# Side-chain replacements in a minibinder against shikimate kinase

The target was shikimate kinase from a Fulvivirga species, an enzyme of the pathway leading to aromatic amino acids.

Target sequence, possibly one domain of the protein: MTFLPPGKSQNSLDKIFFIGMPGSGKSTLGREVAIEYGLMFLDLDEEIEKRENKTIKEIFEAEGEDYFRQAEKRELEKITLQHPKFLLSTGGGTPCFYDNMTFINAHGLSVFIDVPLDHLIKRLRATDLAQRPKIGIENDLFQQLEITYRERIDIYRKAKIKITGPEITVMDVVTALDLK

Starting design, a 75-residue minibinder with two helices: MKTEEEKKEERREEVNEEFQKKMKKIFKKYQEILKEGKEEFPDDPEALEEFEKELRKKRRKDYDELQDEFLELFD

Computed backbone of the complex, before any changes:
């Protein structure tokens, strides 16, 4: 269906930030939404990796989490202040550190891509059971996801727009953005 | 008298406006292709769905190439 004409919505939507759990599909969904609005799409983790010339894993291993969170804050602020219009897919932890959630809400439209935890877990079980190593790793992953979700959900709920559902589509997001 | 930061901001706005103009061309191109394709698949929803999927892939490719070009201008 929707190849939205760029223009009207584009003029009212300058800076869009997708937040939410890892595995919620923020980057895939965000890129398609950006196309519909004629916005540049940026993935914060990718921009950090480009600036550091290292993967996120390598940054954690070489410099530690505190360094990564500082790099994350710097890159978030740099992108936000240097690009006039964009959709930015943030990392799962991005809004939860420093004043990042406040910064995001001060500079644009935050959108929580809210895939309920039980559906995230179902996706993980359905997608990778045959590819997963032994049972201990599977249990640790589910426990980590649940702990992360409970630690972060109150922050994610501070988003200006929340879109909830097991399978959030581009049209779900477009409909929510048009009502804003 | 414009500061260096004001000049940089104006350049960024000019780059974004050109990006928007080219995005409008991409939108029109694929909107017209979609319209013609719907006329060719009136009784076959599965064929239409597959056509739309392929069309979105091509639009995605055009978008990615355009964005890569323009991101280099901001750097």
């Amino acid at each position: 269906m929707t190849f939205l004409p760029p223009g009207k919505s584009q003029n009212s939507l300058d800076k869009i930030f997708f937040i939410g759990m890892p595995g919620s599909g923020k980057s895939t969904l965000g890129r398609e939404v950006a196309i519909e609005y004629g916005l540049m799409f940026l993935d914060l983790d990718e921009e950090i990796e480009k600036r550091e010339n290292k993967t996120i894993k390598e940054i954690f291993e070489a410099e530690g989490e505190d360094y990564f969170r500082q790099a994350e804050k710097r890159e978030l602020e740099k992108i936000t202040l240097q690009h006039p219009k964009f959709l930015l897919s943030t990392g799962g932890g991005t809004p939860c550190f420093y004043d990042n959630m406040t910064f995001i809400n001060a500079h644009g439209l935050s959108v929580f891509i809210d895939v309920p935890l039980d559906h995230l877990i179902k996706r993980l079980r359905a997608t990778d059971l045959a590819q997963r190593p032994k049972i201990g790793i599977e249990n640790d992953l589910f426990q980590q996801l649940e702990i992360t979700y409970r630690e972060r959900i109150d922050i994610y709920r501070k988003a200006k727009i929340k879109i909830t559902g097991p399978e959030i589509t581009v049209m779900d997001v477009v409909t929510a953005l048009d009502l804003k | 008298m414009k500061t260096e930061e004001e000049k940089k901001e104006e350049r960024r706005e000019e780059v974004n406006e050109e990006f928007q103009k080219k995005m409008k061309k991409i939108f029109k191109k694929y909107q017209e292709i979609l319209k013609e394709g719907k006329e060719e698949f009136p009784d076959d929803p599965e064929a239409l769905e597959e056509f739309e999927k392929e069309l979105r892939k091509k639009r995605r490719k055009d978008y990615d190439e355009l964005q890569d070009e323009f991101l280099e201008l901001f750097d």

The site on the target comprised a helical stretch from Arg31 to Tyr37, the following loop and strand through Leu42, a patch from Gln82 to Lys85, and the N-terminal loop. All structures and outcomes here were computed, and none was measured in an experiment.

## Trial 1: arginine 56 to asparagine

In this binder, changing arginine 56 to asparagine was predicted to reduce binding. From helix 2, the arginine only grazed target Met1 and Glu36, and asparagine made no lasting contact. A loose attraction to the glutamate may have mattered, although such light contacts hardly settled the cause. The starting design stayed.

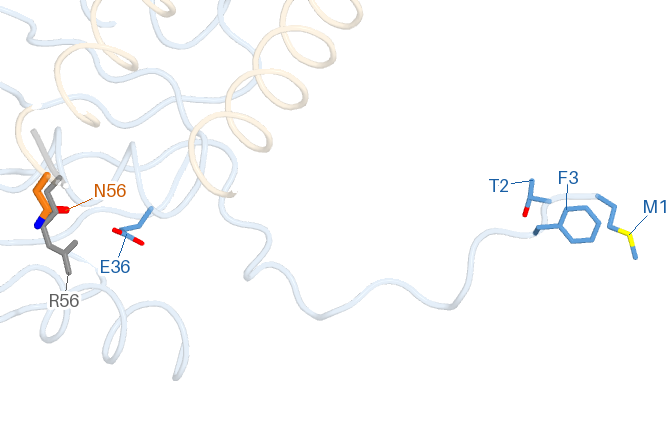
Arginine 56 (gray) to asparagine (orange), with target Met1, Thr2, Phe3 and Glu36 in blue. Only one of the repeated predictions is pictured each time, with dashes for its possible hydrogen bonds; some don't hold up in repeat predictions, and the text doesn't count them.

## Trial 2: phenylalanine 27 to tyrosine

With phenylalanine 27 changed to tyrosine, the modelled binder plausibly bound worse than the starting design. The helix 1 phenylalanine lay against target Phe3, Leu4, Pro5 and Pro6, whereas the variant could not be placed reliably. Perhaps the added hydroxyl made the side chain too long for this spot. The replacement was dropped.

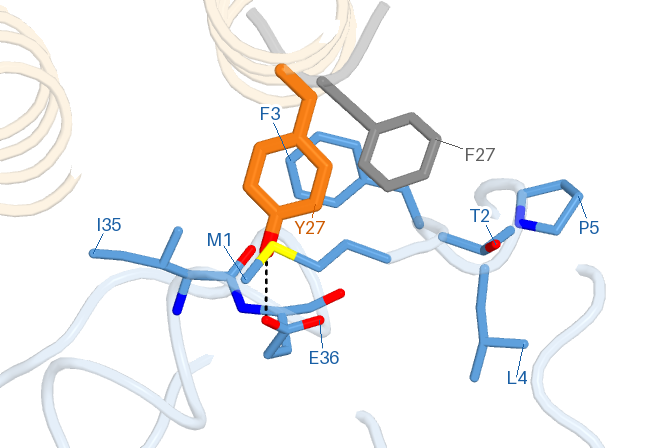
Phenylalanine 27 to tyrosine, with target Met1 through Pro5, Ile35 and Glu36.

## Trial 3: phenylalanine 27 to histidine

Computationally, the binder with phenylalanine 27 changed to histidine bound more favorably than the starting design. The new ring gave up the target's N-terminal loop and hydrogen-bonded to the backbone of target Ile35, while binder Gln20 lost its hydrogen bond to target Gln10. A compact polar ring anchored to a helix was probably worth more than packing against a potentially mobile tail. This became the best design so far.

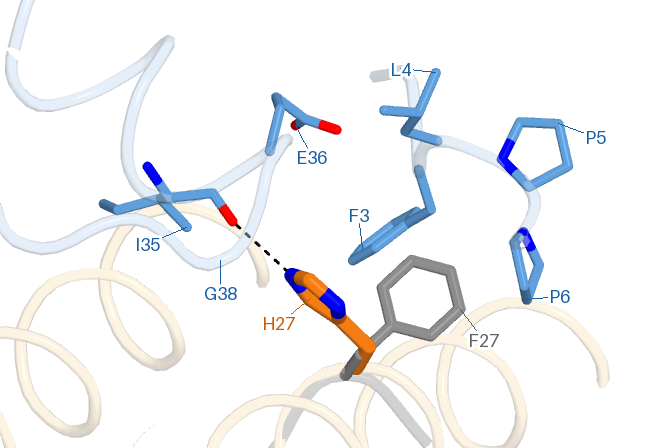
Phenylalanine 27 to histidine, with target Phe3 through Pro6, Ile35, Glu36 and Gly38.

## Trial 4: glutamine 31 to histidine

Changing glutamine 31 to histidine left predicted affinity about level with the best design so far. This helix 1 glutamine brushed target Phe3 and Leu4, and histidine brushed only Phe3, so there was apparently little to lose. Glutamine was retained.

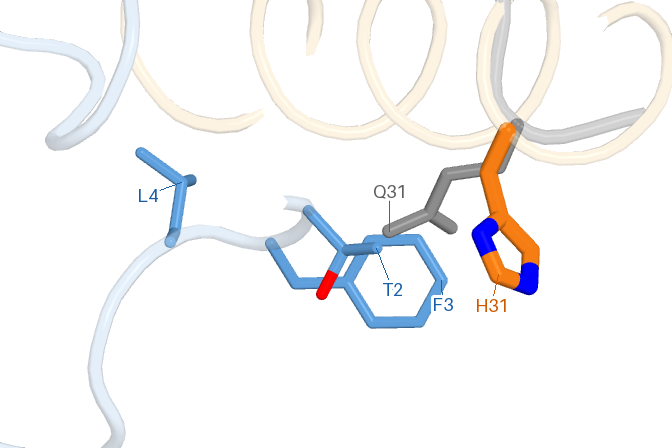
Glutamine 31 to histidine, with target Thr2, Phe3 and Leu4.

## Trial 5: glutamine 31 to lysine

For glutamine 31 to lysine, the model expected binding to hold. Even the faint contacts with target Phe3 and Leu4 lapsed. Together with the histidine result, this suggested a peripheral position, and glutamine again stayed.

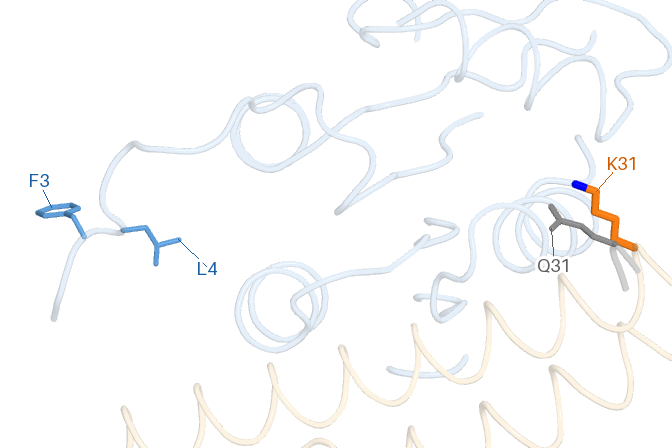
Glutamine 31 to lysine, with target Phe3 and Leu4.

## Trial 6: phenylalanine 19 to glycine

If phenylalanine 19 was changed to glycine, affinity was expected to fall sharply. The helix 1 ring had rested on target Leu39 and Met40, and without it no dependable binding geometry emerged. Glycine presumably removed that hydrophobic packing and may also have loosened the helix. Phenylalanine was kept.

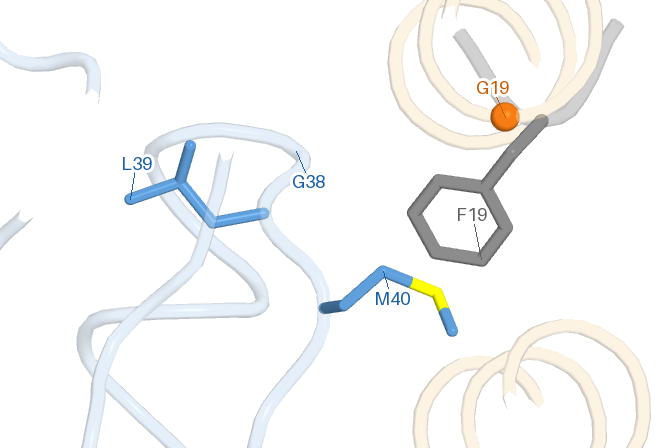
Phenylalanine 19 to glycine, overlaid on the earlier design's pose, with target Gly38, Leu39 and Met40.

## Trial 7: tyrosine 63 to glutamine

In this binder, tyrosine 63 to glutamine greatly reduced predicted binding. From helix 2, tyrosine leaned on target Ile35 and hydrogen-bonded to the backbone of target Leu39 and Phe41. The variant's placement was uncertain. Glutamine can form hydrogen bonds too, but probably lacked the reach and flat packing surface, and it was not adopted.

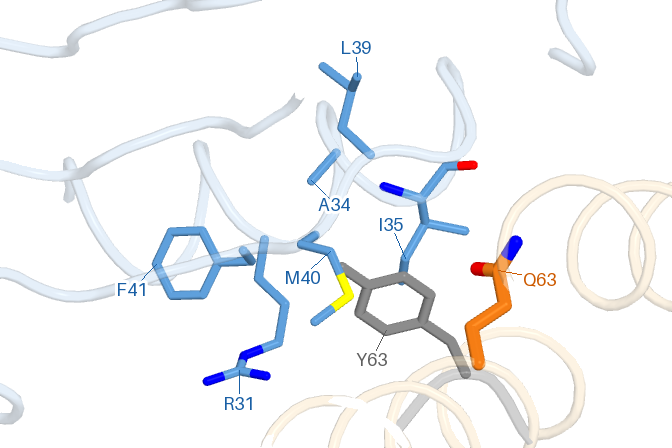
Tyrosine 63 to glutamine, overlaid on the earlier design's pose, with target Ile35, Leu39, Met40 and Phe41.

## Trial 8: phenylalanine 19 to tyrosine

With phenylalanine 19 changed to tyrosine, the modelled binder plausibly bound far worse than the best design so far. Packing on target Leu39 and Met40 gave way to a poorly defined complex. Since deleting the ring and adding a hydroxyl both hurt, I inferred a snug, nonpolar seat. Phenylalanine remained.

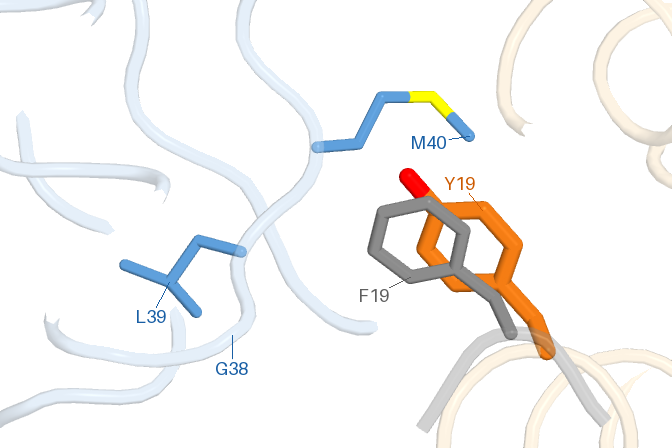
Phenylalanine 19 to tyrosine, with target Gly38, Leu39 and Met40.

## Trial 9: leucine 34 to methionine

Computationally, the binder with leucine 34 changed to methionine bound comparably to the best design so far. The helix 1 leucine sat against target Phe3, while methionine found no consistent partner, and binder Glu13 also came away from target Pro84. Neither contact seemed essential, and leucine stayed.

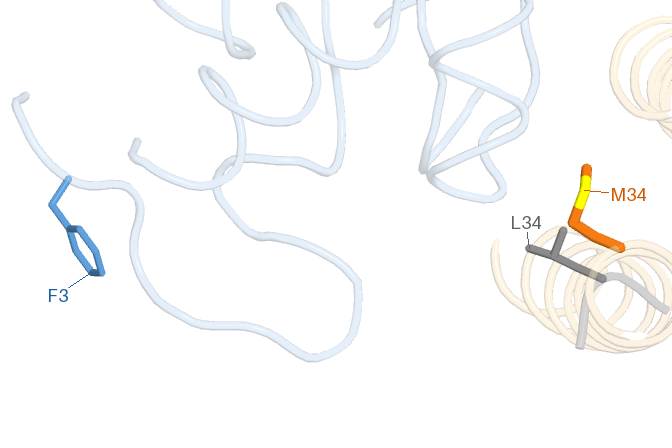
Leucine 34 to methionine, with target Phe3.

## Trial 10: tyrosine 63 to tryptophan

Changing tyrosine 63 to tryptophan greatly decreased predicted affinity. No trustworthy arrangement replaced the tyrosine's hold on target Ile35, Leu39 and Phe41. Tryptophan is bulkier and has no hydroxyl to offer the target backbone. Taken with glutamine, it suggested that neither polarity nor aromaticity sufficed without tyrosine's geometry. Tyrosine was kept.

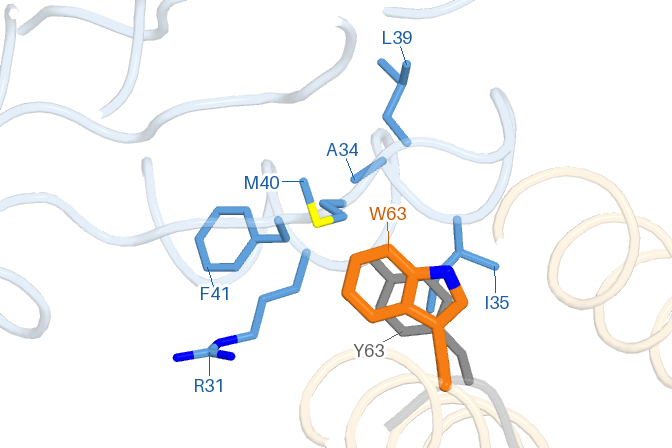
Tyrosine 63 to tryptophan, with target Ala34, Ile35, Leu39 and Phe41.

## Trial 11: arginine 60 to glutamine

For arginine 60 to glutamine, the model expected binding to fall steeply. This helix 2 arginine lay along target Arg31 and Ile35 and formed a salt bridge with target Glu32. The neutral variant could not be positioned with confidence, so the bridge and packing likely outweighed any repulsion between the two arginines. The replacement was discarded.

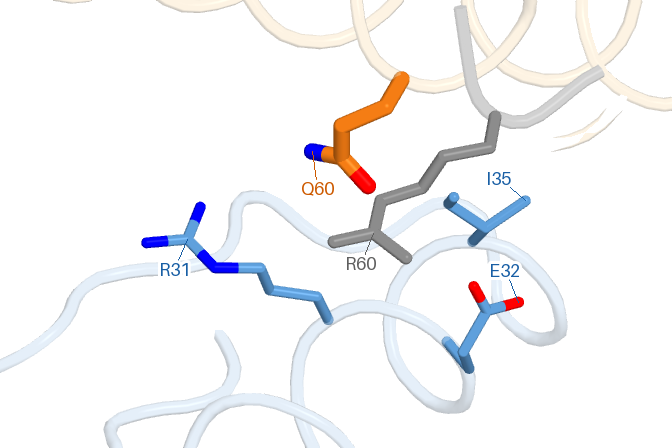
Arginine 60 to glutamine, with target Arg31, Glu32 and Ile35.

## Trial 12: asparagine 16 to threonine

If asparagine 16 was changed to threonine, affinity was expected to rise. Both side chains reached from helix 1 to target Pro84 and Lys85. Elsewhere, binder Arg12 gained packing against target Pro84 and binder Met23 against target Ile35, while binder Gln20 lost its hydrogen bond to the target Gly38 backbone. Threonine's branched shape may have seated the helix better, though its own unchanged partners did not explain the gain. It was carried forward alongside binder His27.

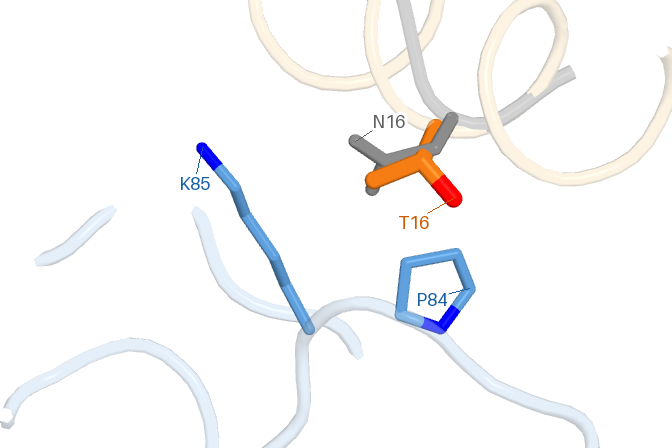
Asparagine 16 to threonine, with target Pro84 and Lys85.

## Trial 13: aspartate 64 to methionine

In this binder, aspartate 64 to methionine did not appreciably alter predicted binding. On helix 2, a salt bridge to target Arg31 became a packing contact with the same residue, and the close approach of like charges between binder Arg60 and target Arg31 disappeared. These effects may have cancelled. Aspartate stayed.

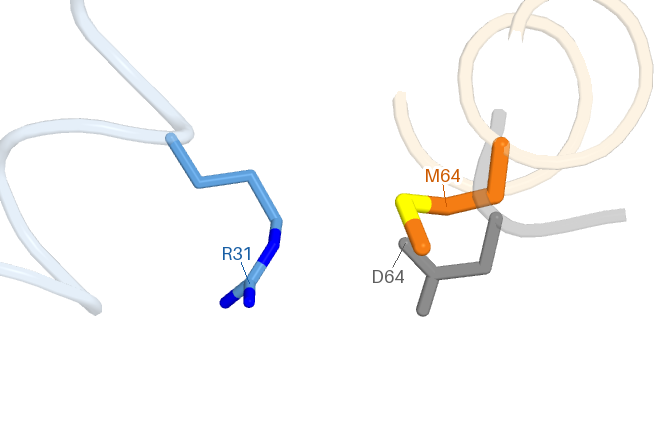
Aspartate 64 to methionine, with target Arg31.

## Trial 14: arginine 12 to asparagine

With arginine 12 changed to asparagine, the modelled binder plausibly bound better. In the best design so far, this helix 1 arginine merely rested against target Gln82 and Pro84. Asparagine kept the proline contact and hydrogen-bonded to the target Gln82 backbone, as arginine had in the starting design. A short amide may make that bond with less loss of flexibility. It joined binder Thr16 and His27 in the design carried forward.

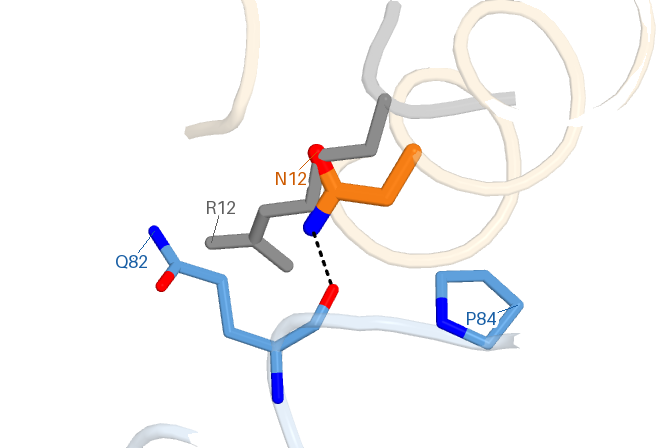
Arginine 12 to asparagine, with target Gln82 and Pro84.

## Trial 15: arginine 60 to aspartate

Computationally, the binder with arginine 60 changed to aspartate bound much less favorably than the best design so far. Packing against target Arg31 and Ile35 vanished, and a negative charge now faced target Glu32, the former salt-bridge partner.

The disturbance spread. Binder Arg59 switched its bridge from target Glu36 to Glu32, binder His27 traded its hydrogen bond to target Ile35 for packing, and binder Thr16 left target Pro84. A new hydrogen bond from binder Gln20 to target Lys85 evidently could not compensate. As with glutamine, losing the long, positive side chain seemed costly, and arginine was retained.

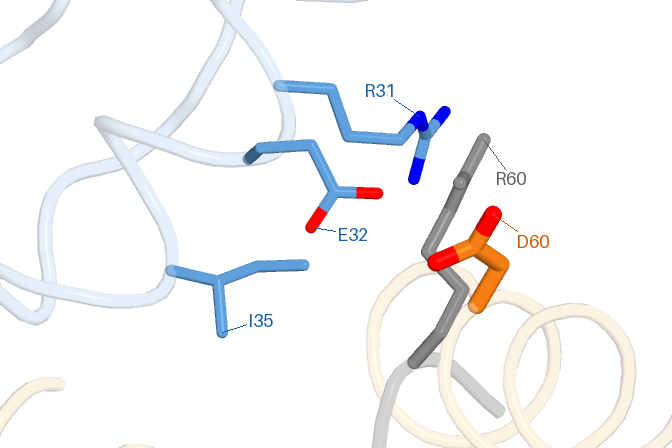
Arginine 60 to aspartate, with target Arg31, Glu32 and Ile35.

## Trial 16: glutamine 67 to phenylalanine

Changing glutamine 67 to phenylalanine sharply decreased predicted affinity. The helix 2 glutamine had nestled against target Met40 and Phe41 and hydrogen-bonded to the latter's backbone, whereas the variant's binding mode was unresolved. A phenyl ring cannot replace that bond and may have crowded the strand. Glutamine stayed.

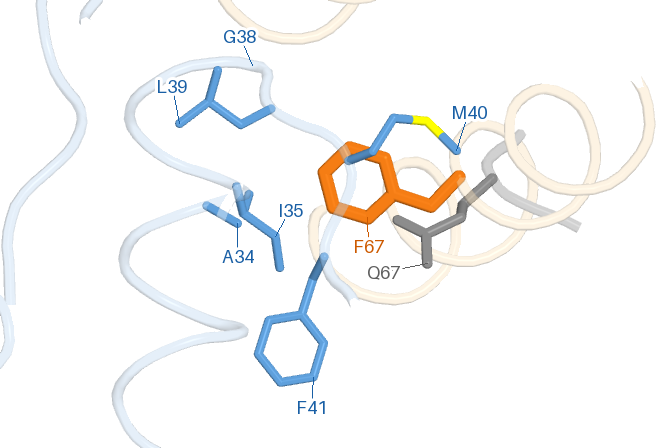
Glutamine 67 to phenylalanine, overlaid on the earlier design's pose, with target Ala34, Ile35 and Gly38 through Phe41.

## The final design and what the target wanted

The best design overall came from trial 14 and combined arginine 12 to asparagine, asparagine 16 to threonine and phenylalanine 27 to histidine. It was predicted to bind far better than the starting design, with a confidently modelled interface.

Final sequence: MKTEEEKKEERNEEVTEEFQKKMKKIHKKYQEILKEGKEEFPDDPEALEEFEKELRKKRRKDYDELQDEFLELFD

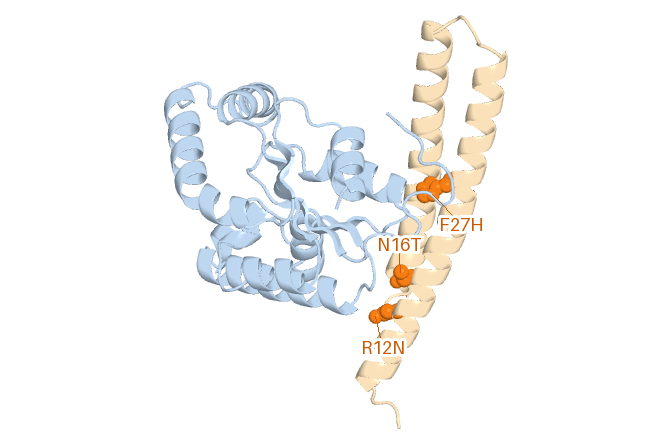
The whole final complex, with the target pale blue, the binder pale orange and the side chains that differ from the start as orange spheres.

The predictions favored an interface carried by four binder residues. Phe19 supplied a nonpolar ring for target Leu39 and Met40. Tyr63 and Gln67 combined packing with hydrogen bonds to the target backbone around Phe41, and Arg60 brought length and positive charge to target Glu32.

Around that core, they favored compact polar side chains on helix 1: histidine at 27 and asparagine at 12 to reach the target backbone, and threonine at 16 against target Pro84 and Lys85. Binder positions 31, 34 and 64 tolerated the replacements tried, without benefit.

In the binder, the predictions argued against removing the ring at 19, adding a hydroxyl to phenylalanine at 19 or 27, shortening Arg56 to asparagine, neutralizing or reversing the charge at 60, putting glutamine or tryptophan at 63, and trading the amide at 67 for aromatic bulk.